# Notebook: a minibinder against a phage tail protein

The target is a phage tail protein from Nocardiaceae; the sequence used may be only one domain of it.

Target sequence: MSTPGWPLKYTMDVDGAPFEVRARYAVRGPLGNAYPAGVADLEIDIEGLRDAQALTVLGRRILADHPACRRVVLPVAAGDLVAIGHAEDAGFRYVVDVDVRGELSQITELSLMVLEPGWVTEIGRSQR

Starting binder sequence: RHYPLSRSPELTPTQLLRAADILRARGNVVRGRIRQEPSGLVATIEQYGPIDDALFDEIVRRVQ

The structures and binding effects described here are computed predictions, not measurements.

## Helix 2 and strand 3 of the binder

Round 1 makes one substitution in the starting design, R to K at position 62. Predicted affinity class for this change: unaltered. Position 62 lies in the binder's helix 2, near its C-terminal end. The original R62 only grazes the target's Q127 and R128, and K62 keeps no lasting contact with either. Both side chains are long and positively charged, and there is little contact to lose, which probably explains the flat result. The starting design stays the reference.

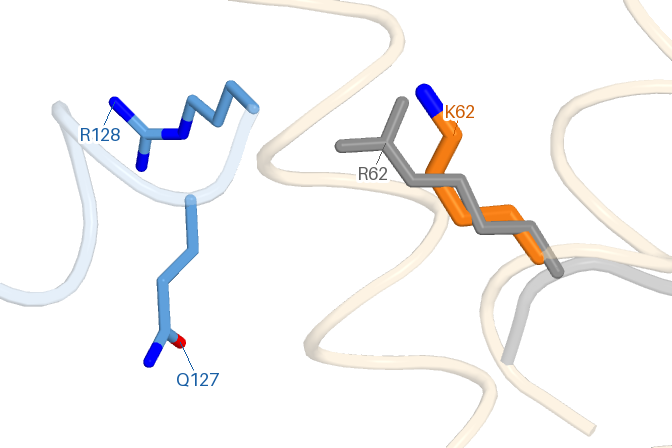
Close-up of R to K at position 62, with the old side chain gray, the new one orange, and the target's Q127 and R128 in blue. The close-ups each come from a single predicted structure, whose polar contacts are dashed; a bond that most other predictions lack is treated as absent in the text.

Round 2 goes to strand 3 of the binder, with L to Y at position 41. Predicted binding to the target after this substitution: reduced, tentatively. In the reference, L41 packs against the target's Y35. The new Y41 spreads over the target's A34, Y35 and P36 but only brushes each of them. Nearby, the binder's I34 loses a backbone-to-backbone hydrogen bond with the target's D99. A plausible reading is that the larger, more polar tyrosine fits this spot less well than leucine. The reference is unchanged.

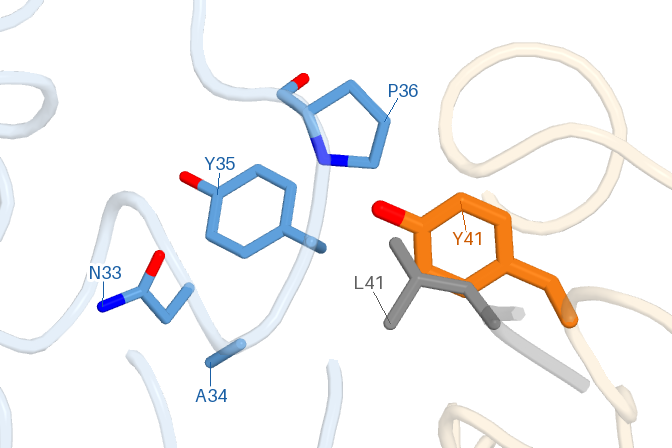
Close-up of L to Y at position 41, with the target's N33, A34, Y35 and P36 drawn.

## Helix 1, strand 2 and the strand 3 edge

Round 3 changes R to V at position 18, in helix 1. Swap in this valine and the binder ends up, by prediction, a stronger binder. The side chain at 18 has no lasting contact with the target before or after, so direct contact does not explain the gain. The one recorded change is at a distance: the binder's I34 now also packs on the target's V98. That extra nonpolar contact may contribute. R18V is carried forward, and the starting design plus this change becomes the reference.

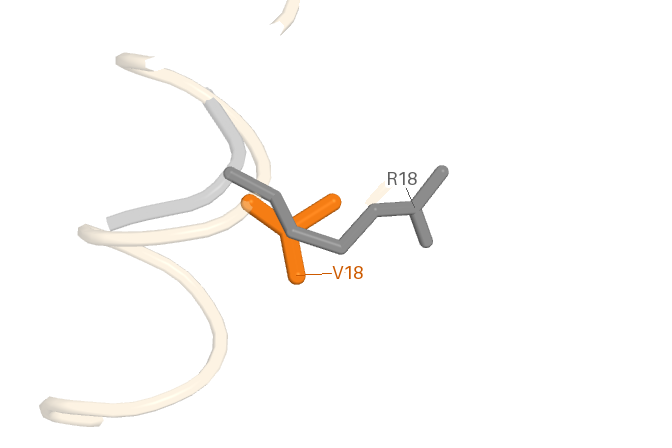
Close-up of R to V at position 18, where no target residue is close enough to be drawn.

Round 4 returns to position 41 with L to A. The variant's predicted affinity for the target is maintained. In the new reference, L41 makes only light contact with the target's N33, A34 and Y35, and A41 makes none that lasts. The binder's I34 also gives up its packing on the target's V98, yet the prediction hardly moves. It seems that leucine's light contact here is worth little by itself. The reference keeps L41.

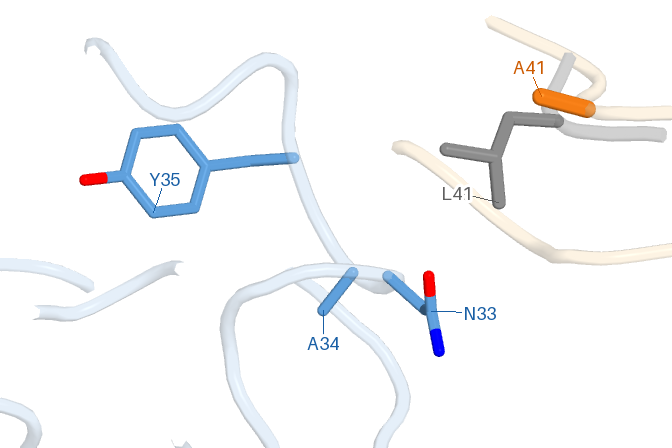
Close-up of L to A at position 41, with the target's N33, A34 and Y35 drawn.

Round 5 trims a residue in the middle of strand 2, I to V at position 34. This substitution seems to diminish predicted affinity, and by a large margin. I34 packs on the target's Y35, V96 and V98, while its backbone bonds to the backbones of the target's D97 and D99. For V34 the model gives no placement that can be trusted, so its new contacts cannot be read. Valine is nonpolar too, but smaller, and the likely cost is lost packing among those three target residues. I34 stays in the reference.

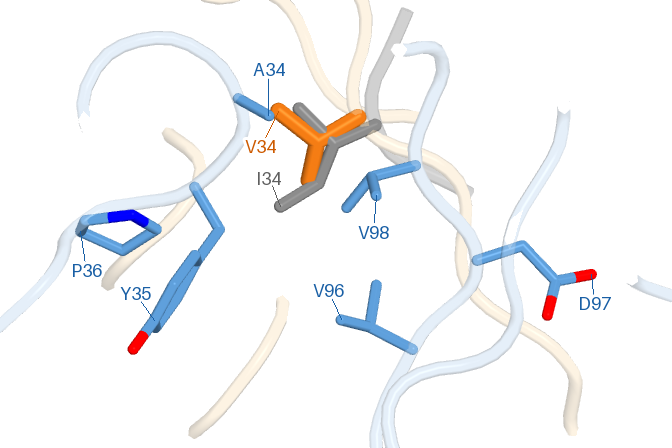
Close-up of I to V at position 34, with the target's A34, Y35, P36, V96, D97 and V98 drawn.

Round 6 makes two substitutions together, A to M at position 25 in helix 1 and L to W at position 41 in strand 3. The pair likely makes the binder, relative to the reference, a much looser binder, as far as the prediction goes. M25 touches the target's R128 as faintly as A25 did. W41, by contrast, packs on the target's N33, A34, Y35 and P36, far more than L41 manages. Elsewhere the binder's L17 loses its packing on the target's P36 and V96, R24 loses its packing on V95, and the binder's E46 comes near the target's D97, another negative charge. The bulky new side chains may have been accommodated at the expense of helix 1, but the two changes cannot be separated. Neither is kept.

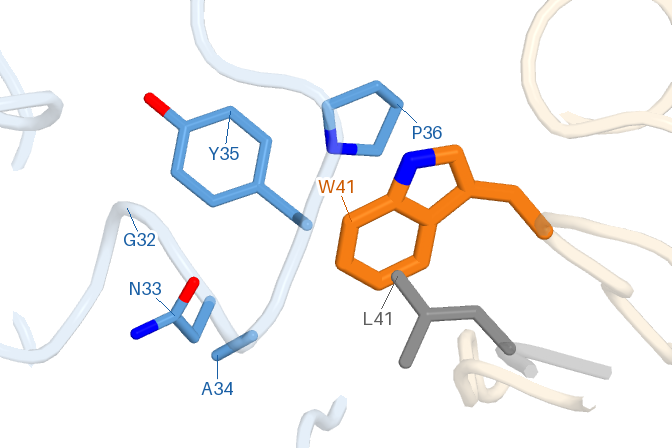
Close-up of L to W at position 41, with the target's G32, N33, A34, Y35 and P36 drawn.

## Charged positions on helix 1 and strand 2

Round 7 reverses a charge in helix 1, D to R at position 21. Predicted affinity class for this substitution: improved. D21 forms a salt bridge with the target's R93. R21 gives that up and forms one with the target's E116 instead. The binder's Q36 also gains a hydrogen bond from its side chain to the backbone of the target's D99. One salt bridge replaces another, so the gain may owe something to the added bond at Q36. D21R is carried forward, and the reference now holds R18V and D21R.

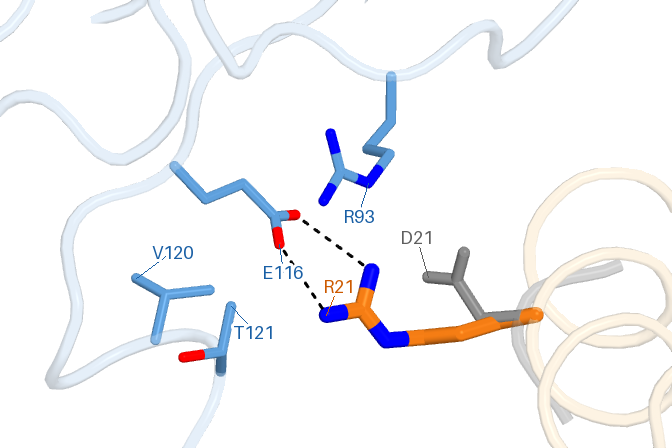
Close-up of D to R at position 21, with the target's R93, E116, V120 and T121 drawn.

Round 8 takes a charge away from strand 2, R to L at position 31. Predicted binding to the target after the change: strongly reduced. R31 forms a salt bridge with the target's D97. L31 cannot, and it packs on the target's Y94 instead. The inference is that a greasy side chain of this size suits a site beside an acidic residue poorly, even with an aromatic neighbor to lean on. The reference keeps R31.

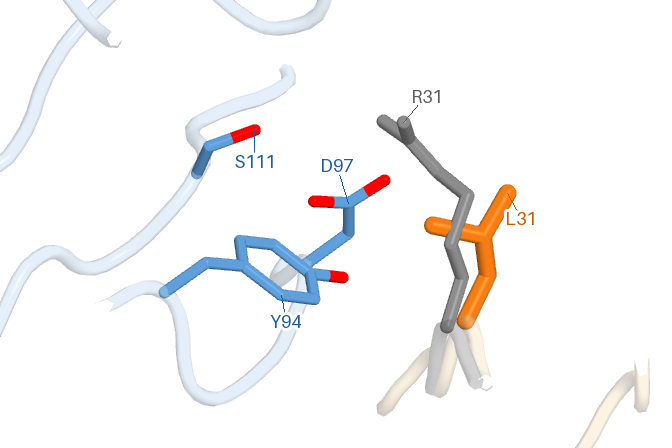
Close-up of R to L at position 31, with the target's Y94, D97 and S111 drawn.

Round 9 cuts the central strand residue further, I to A at position 34. Swap in alanine and the binder ends up a far weaker binder, according to the prediction. The isoleucine's packing on the target's Y35, V96 and V98 is at stake again, together with the backbone pairing to D97 and D99. No reliable pose emerges for A34. Alanine offers even less nonpolar surface than valine, which fits a heavy loss. I34 remains.

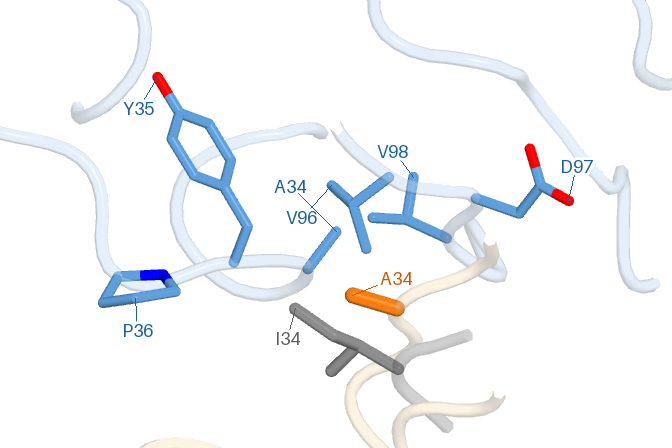
Close-up of I to A at position 34, the variant laid onto the earlier design's pose, with the target's A34, Y35, P36, V96, D97 and V98 drawn.

Round 10 puts an aromatic residue in strand 2, R to W at position 33. The variant's predicted affinity for the target decreases sharply. R33 forms salt bridges with the target's D99 and E109 and also packs on E109. The model cannot place W33 with confidence. Tryptophan carries no charge to answer two acidic residues, and that is the likeliest cause. R33 stays.

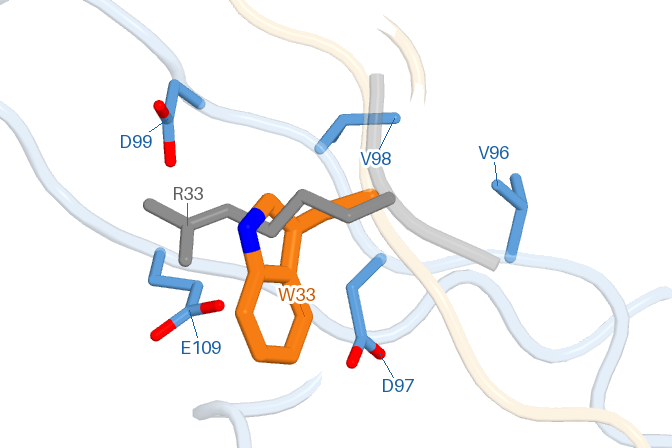
Close-up of R to W at position 33, the variant laid onto the earlier design's pose, with the target's V96, D97, V98, D99 and E109 drawn.

## Strand 3 again, and the strand 2 edge

Round 11 tries a charged side chain on strand 3, L to R at position 41. This substitution seems to diminish predicted affinity. Locally it looks productive: R41 packs on the target's N33 and hydrogen-bonds to its backbone, where L41 made only light contact. The binder's R33 also begins to pack on the target's D97. But Q36 loses its hydrogen bond to the backbone of the target's D99, and the new contacts may not repay that loss. The reference keeps L41.

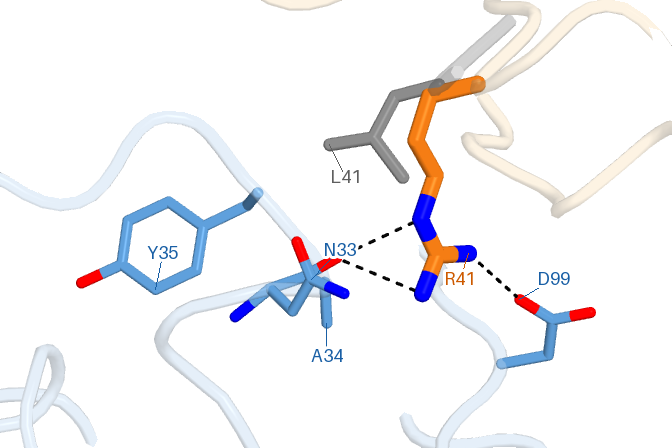
Close-up of L to R at position 41, with the target's N33, A34, Y35 and D99 drawn.

Round 12 combines R to A at position 31 in strand 2 with R to Q at position 62 in helix 2. Together they likely make the binder, relative to the reference, neither tighter nor looser in the prediction. A31 loses the salt bridge to the target's D97 and just grazes Y94. Position 62 has no lasting contact with the target in either form. So the salt bridge at 31 may be dispensable when a small residue replaces arginine, unless the change at 62 offsets its loss. Neither substitution is carried forward.

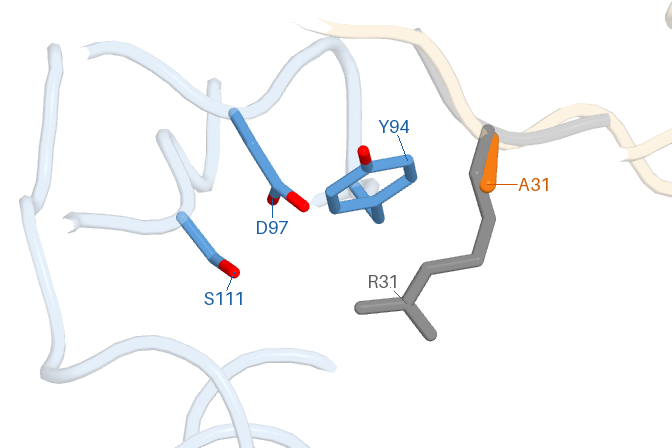
Close-up of R to A at position 31, with the target's Y94, D97 and S111 drawn.

Round 13 shortens a side chain at the start of strand 2, V to A at position 30. Predicted affinity class for this variant: severely compromised. V30 and A30 both touch the target's Y94 only slightly, so the direct contact does not explain the drop. The changes lie elsewhere. The binder's A20 now packs on the target's V95, and R24 packs on R93, but R24 loses its packing on V95 and its hydrogen bond to that residue's backbone. I34 also loses V98. Perhaps the smaller side chain lets helix 1 settle differently against the target. V30 stays.

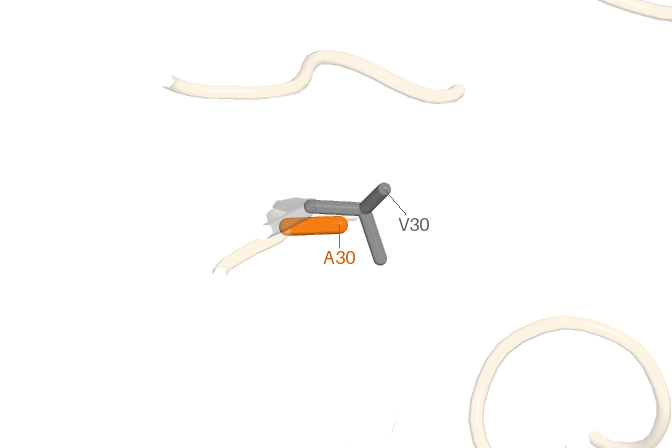
Close-up of V to A at position 30, where no target residue is close enough to be drawn.

Round 14 repeats I to V at position 34, now in a reference that carries D21R. Predicted binding to the target after the substitution: reduced, tentatively. This time the pose is readable. V34 keeps the backbone pairing with the target's D97 and D99 and still packs on V98, but it no longer packs on Y35 or V96. The binder's Q36 loses its bond to the backbone of D99 as well. The smaller side chain again appears to leave nonpolar target surface uncovered. I34 stays.

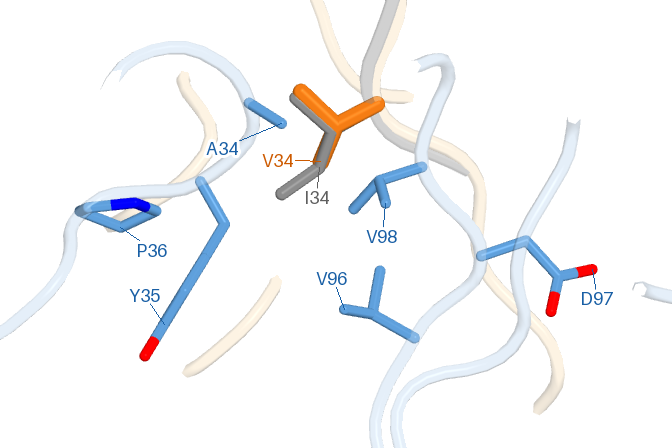
Close-up of I to V at position 34, with the target's A34, Y35, P36, V96, D97 and V98 drawn.

## Helix 1, strand 3 and the loop between helix and strand

Round 15 enlarges a helix 1 residue, L to F at position 17. Swap in phenylalanine and the binder ends up, in the prediction, a much weaker binder. L17 packs on the target's P36 and V96. F17 holds both and adds V95, and the binder's Q36 packs on N33. Against that, R24 loses its packing on V95 and I34 loses V98. The larger ring may be crowding its neighbors out of their places. L17 stays.

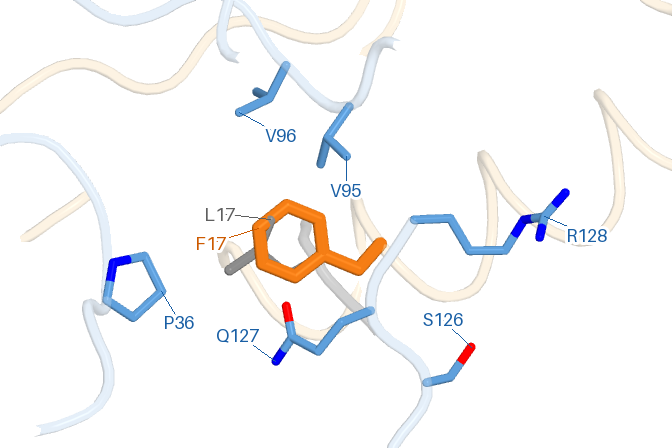
Close-up of L to F at position 17, with the target's P36, V95, V96, S126, Q127 and R128 drawn.

Round 16 puts another small nonpolar residue on strand 3, L to V at position 41. The variant's predicted affinity for the target decreases. V41 drops the light contact that L41 had with the target's N33, A34 and Y35. Alanine dropped it too, at no clear cost, though in an earlier reference, so that loss is a poor explanation. The binder's R33 gains packing on D97, while Q36 again loses its bond to the backbone of D99, a possible contributor. L41 stays.

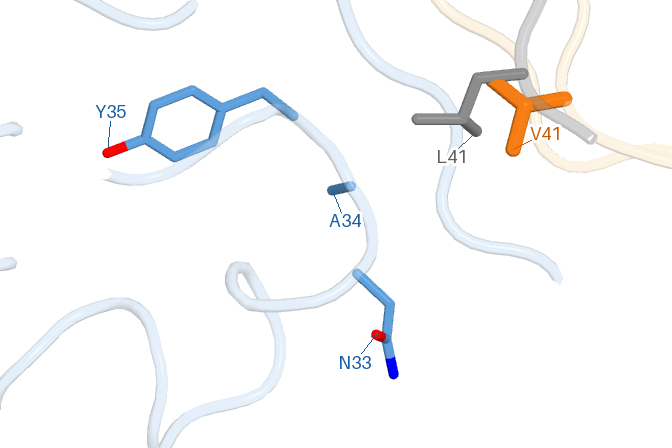
Close-up of L to V at position 41, with the target's N33, A34 and Y35 drawn.

Round 17 pairs N to A at position 28, in the loop between helix 1 and strand 2, with R to Q at position 62 in helix 2. The pair seems to enhance predicted affinity. Neither position has a lasting target contact before or after, and no other contact change is seen, so the contacts leave the gain unexplained. Nor can it be assigned to one substitution. Both are carried forward, and the reference now holds R18V, D21R, N28A and R62Q.

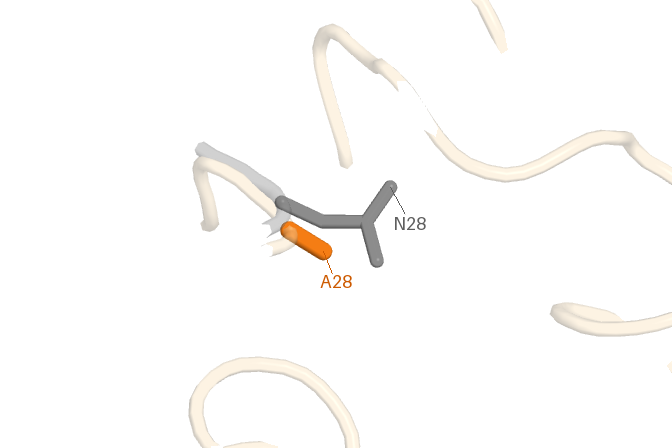
Close-up of N to A at position 28, where no target residue is close enough to be drawn.

Round 18 removes a long side chain from helix 1, R to T at position 24. The substitution likely makes the binder, relative to the reference, a far looser binder, in the model's estimate. R24 packs on the target's Y94 and V95 and hydrogen-bonds to the backbone of V95. T24 has no lasting contact. The binder's L41 gains packing on A34 and Y35, but L16 loses V96 and I34 loses V98. Threonine is probably too short to do arginine's work here. R24 stays.

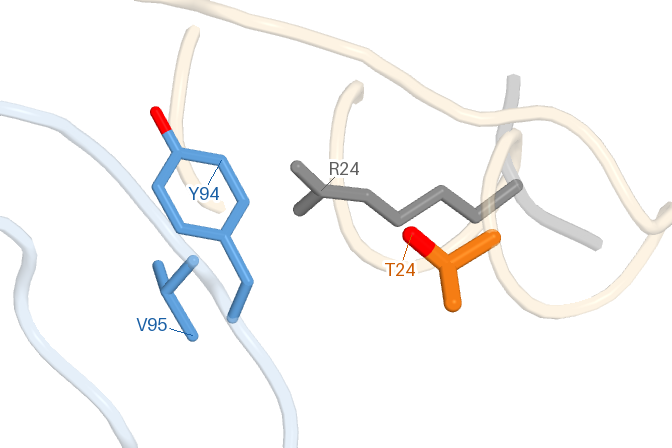
Close-up of R to T at position 24, with the target's Y94 and V95 drawn.

Round 19 joins P to H at position 13 in helix 1 with R to D at position 31 in strand 2. Predicted affinity class for the pair: severely compromised. P13 packs on the target's P36, and R31 forms a salt bridge with D97. Neither new side chain can be placed reliably. An aspartate at 31 would bring negative charge toward an acidic residue, a likely part of the problem, but the share due to H13 is unknown. Neither change is kept.

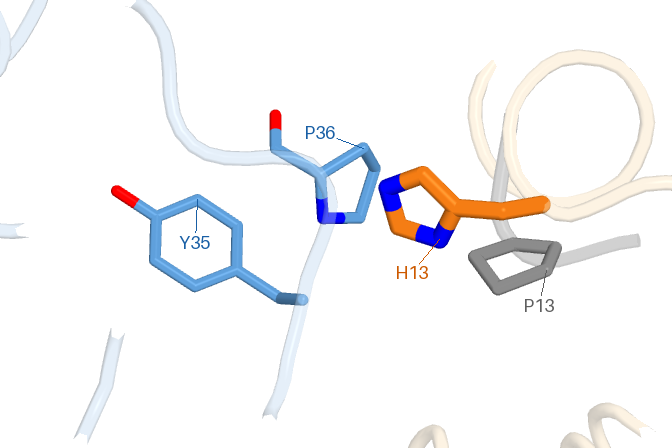
Close-up of P to H at position 13, the variant laid onto the earlier design's pose, with the target's Y35 and P36 drawn.

## The whole interface

The overall best is therefore the reference from round 17, the starting design with R18V, D21R, N28A and R62Q. It is predicted to bind far better than the start.

Final binder sequence: RHYPLSRSPELTPTQLLVAARILRARGAVVRGRIRQEPSGLVATIEQYGPIDDALFDEIVRQVQ

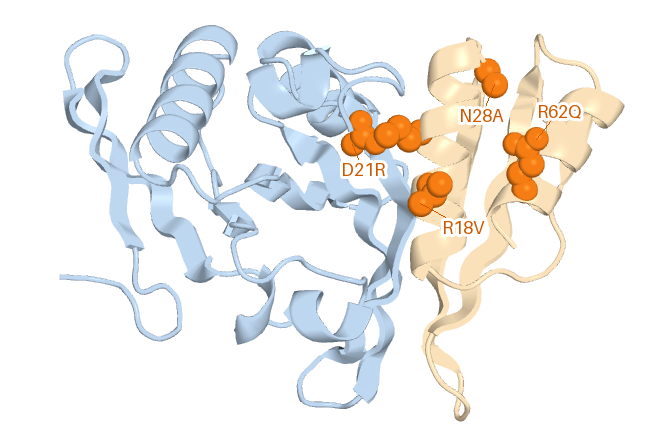
The whole final complex, with the target pale blue, the binder pale orange, and the side chains that differ from the start shown as orange spheres.

## What this target wants from a binder

The predictions favor a binder that lays one strand along the target's Y94 to D99 and braces it with a helix. At the center of that strand, position 34 wants isoleucine, whose packing covers the target's Y35, V96 and V98. Valine and alanine both fall short.

The target's acidic residues favor positive charge nearby. R33 answers D99 and E109, and tryptophan is a poor substitute. R21 answers E116. At 31 the lesson is looser: arginine pairs with D97, leucine fares badly, and aspartate fares badly alongside a second change, yet alanine appears tolerable, at least together with R62Q.

On the helix, the predictions favor leucine at 17 over the larger phenylalanine, and a long arginine at 24 that can reach V95. P13 packs on the target's P36, but its replacement was never tested alone. V30 matters more than its slight contact suggests.

Position 41 is a place for restraint. Tyrosine, arginine and valine all lower predicted affinity, as does tryptophan paired with A25M, while alanine is neutral in one earlier reference. More contact there does not reliably help.

Finally, changes away from the contacts can still count. R18V helps in the prediction without touching the target, and so does the N28A and R62Q pair, for reasons the contacts do not show.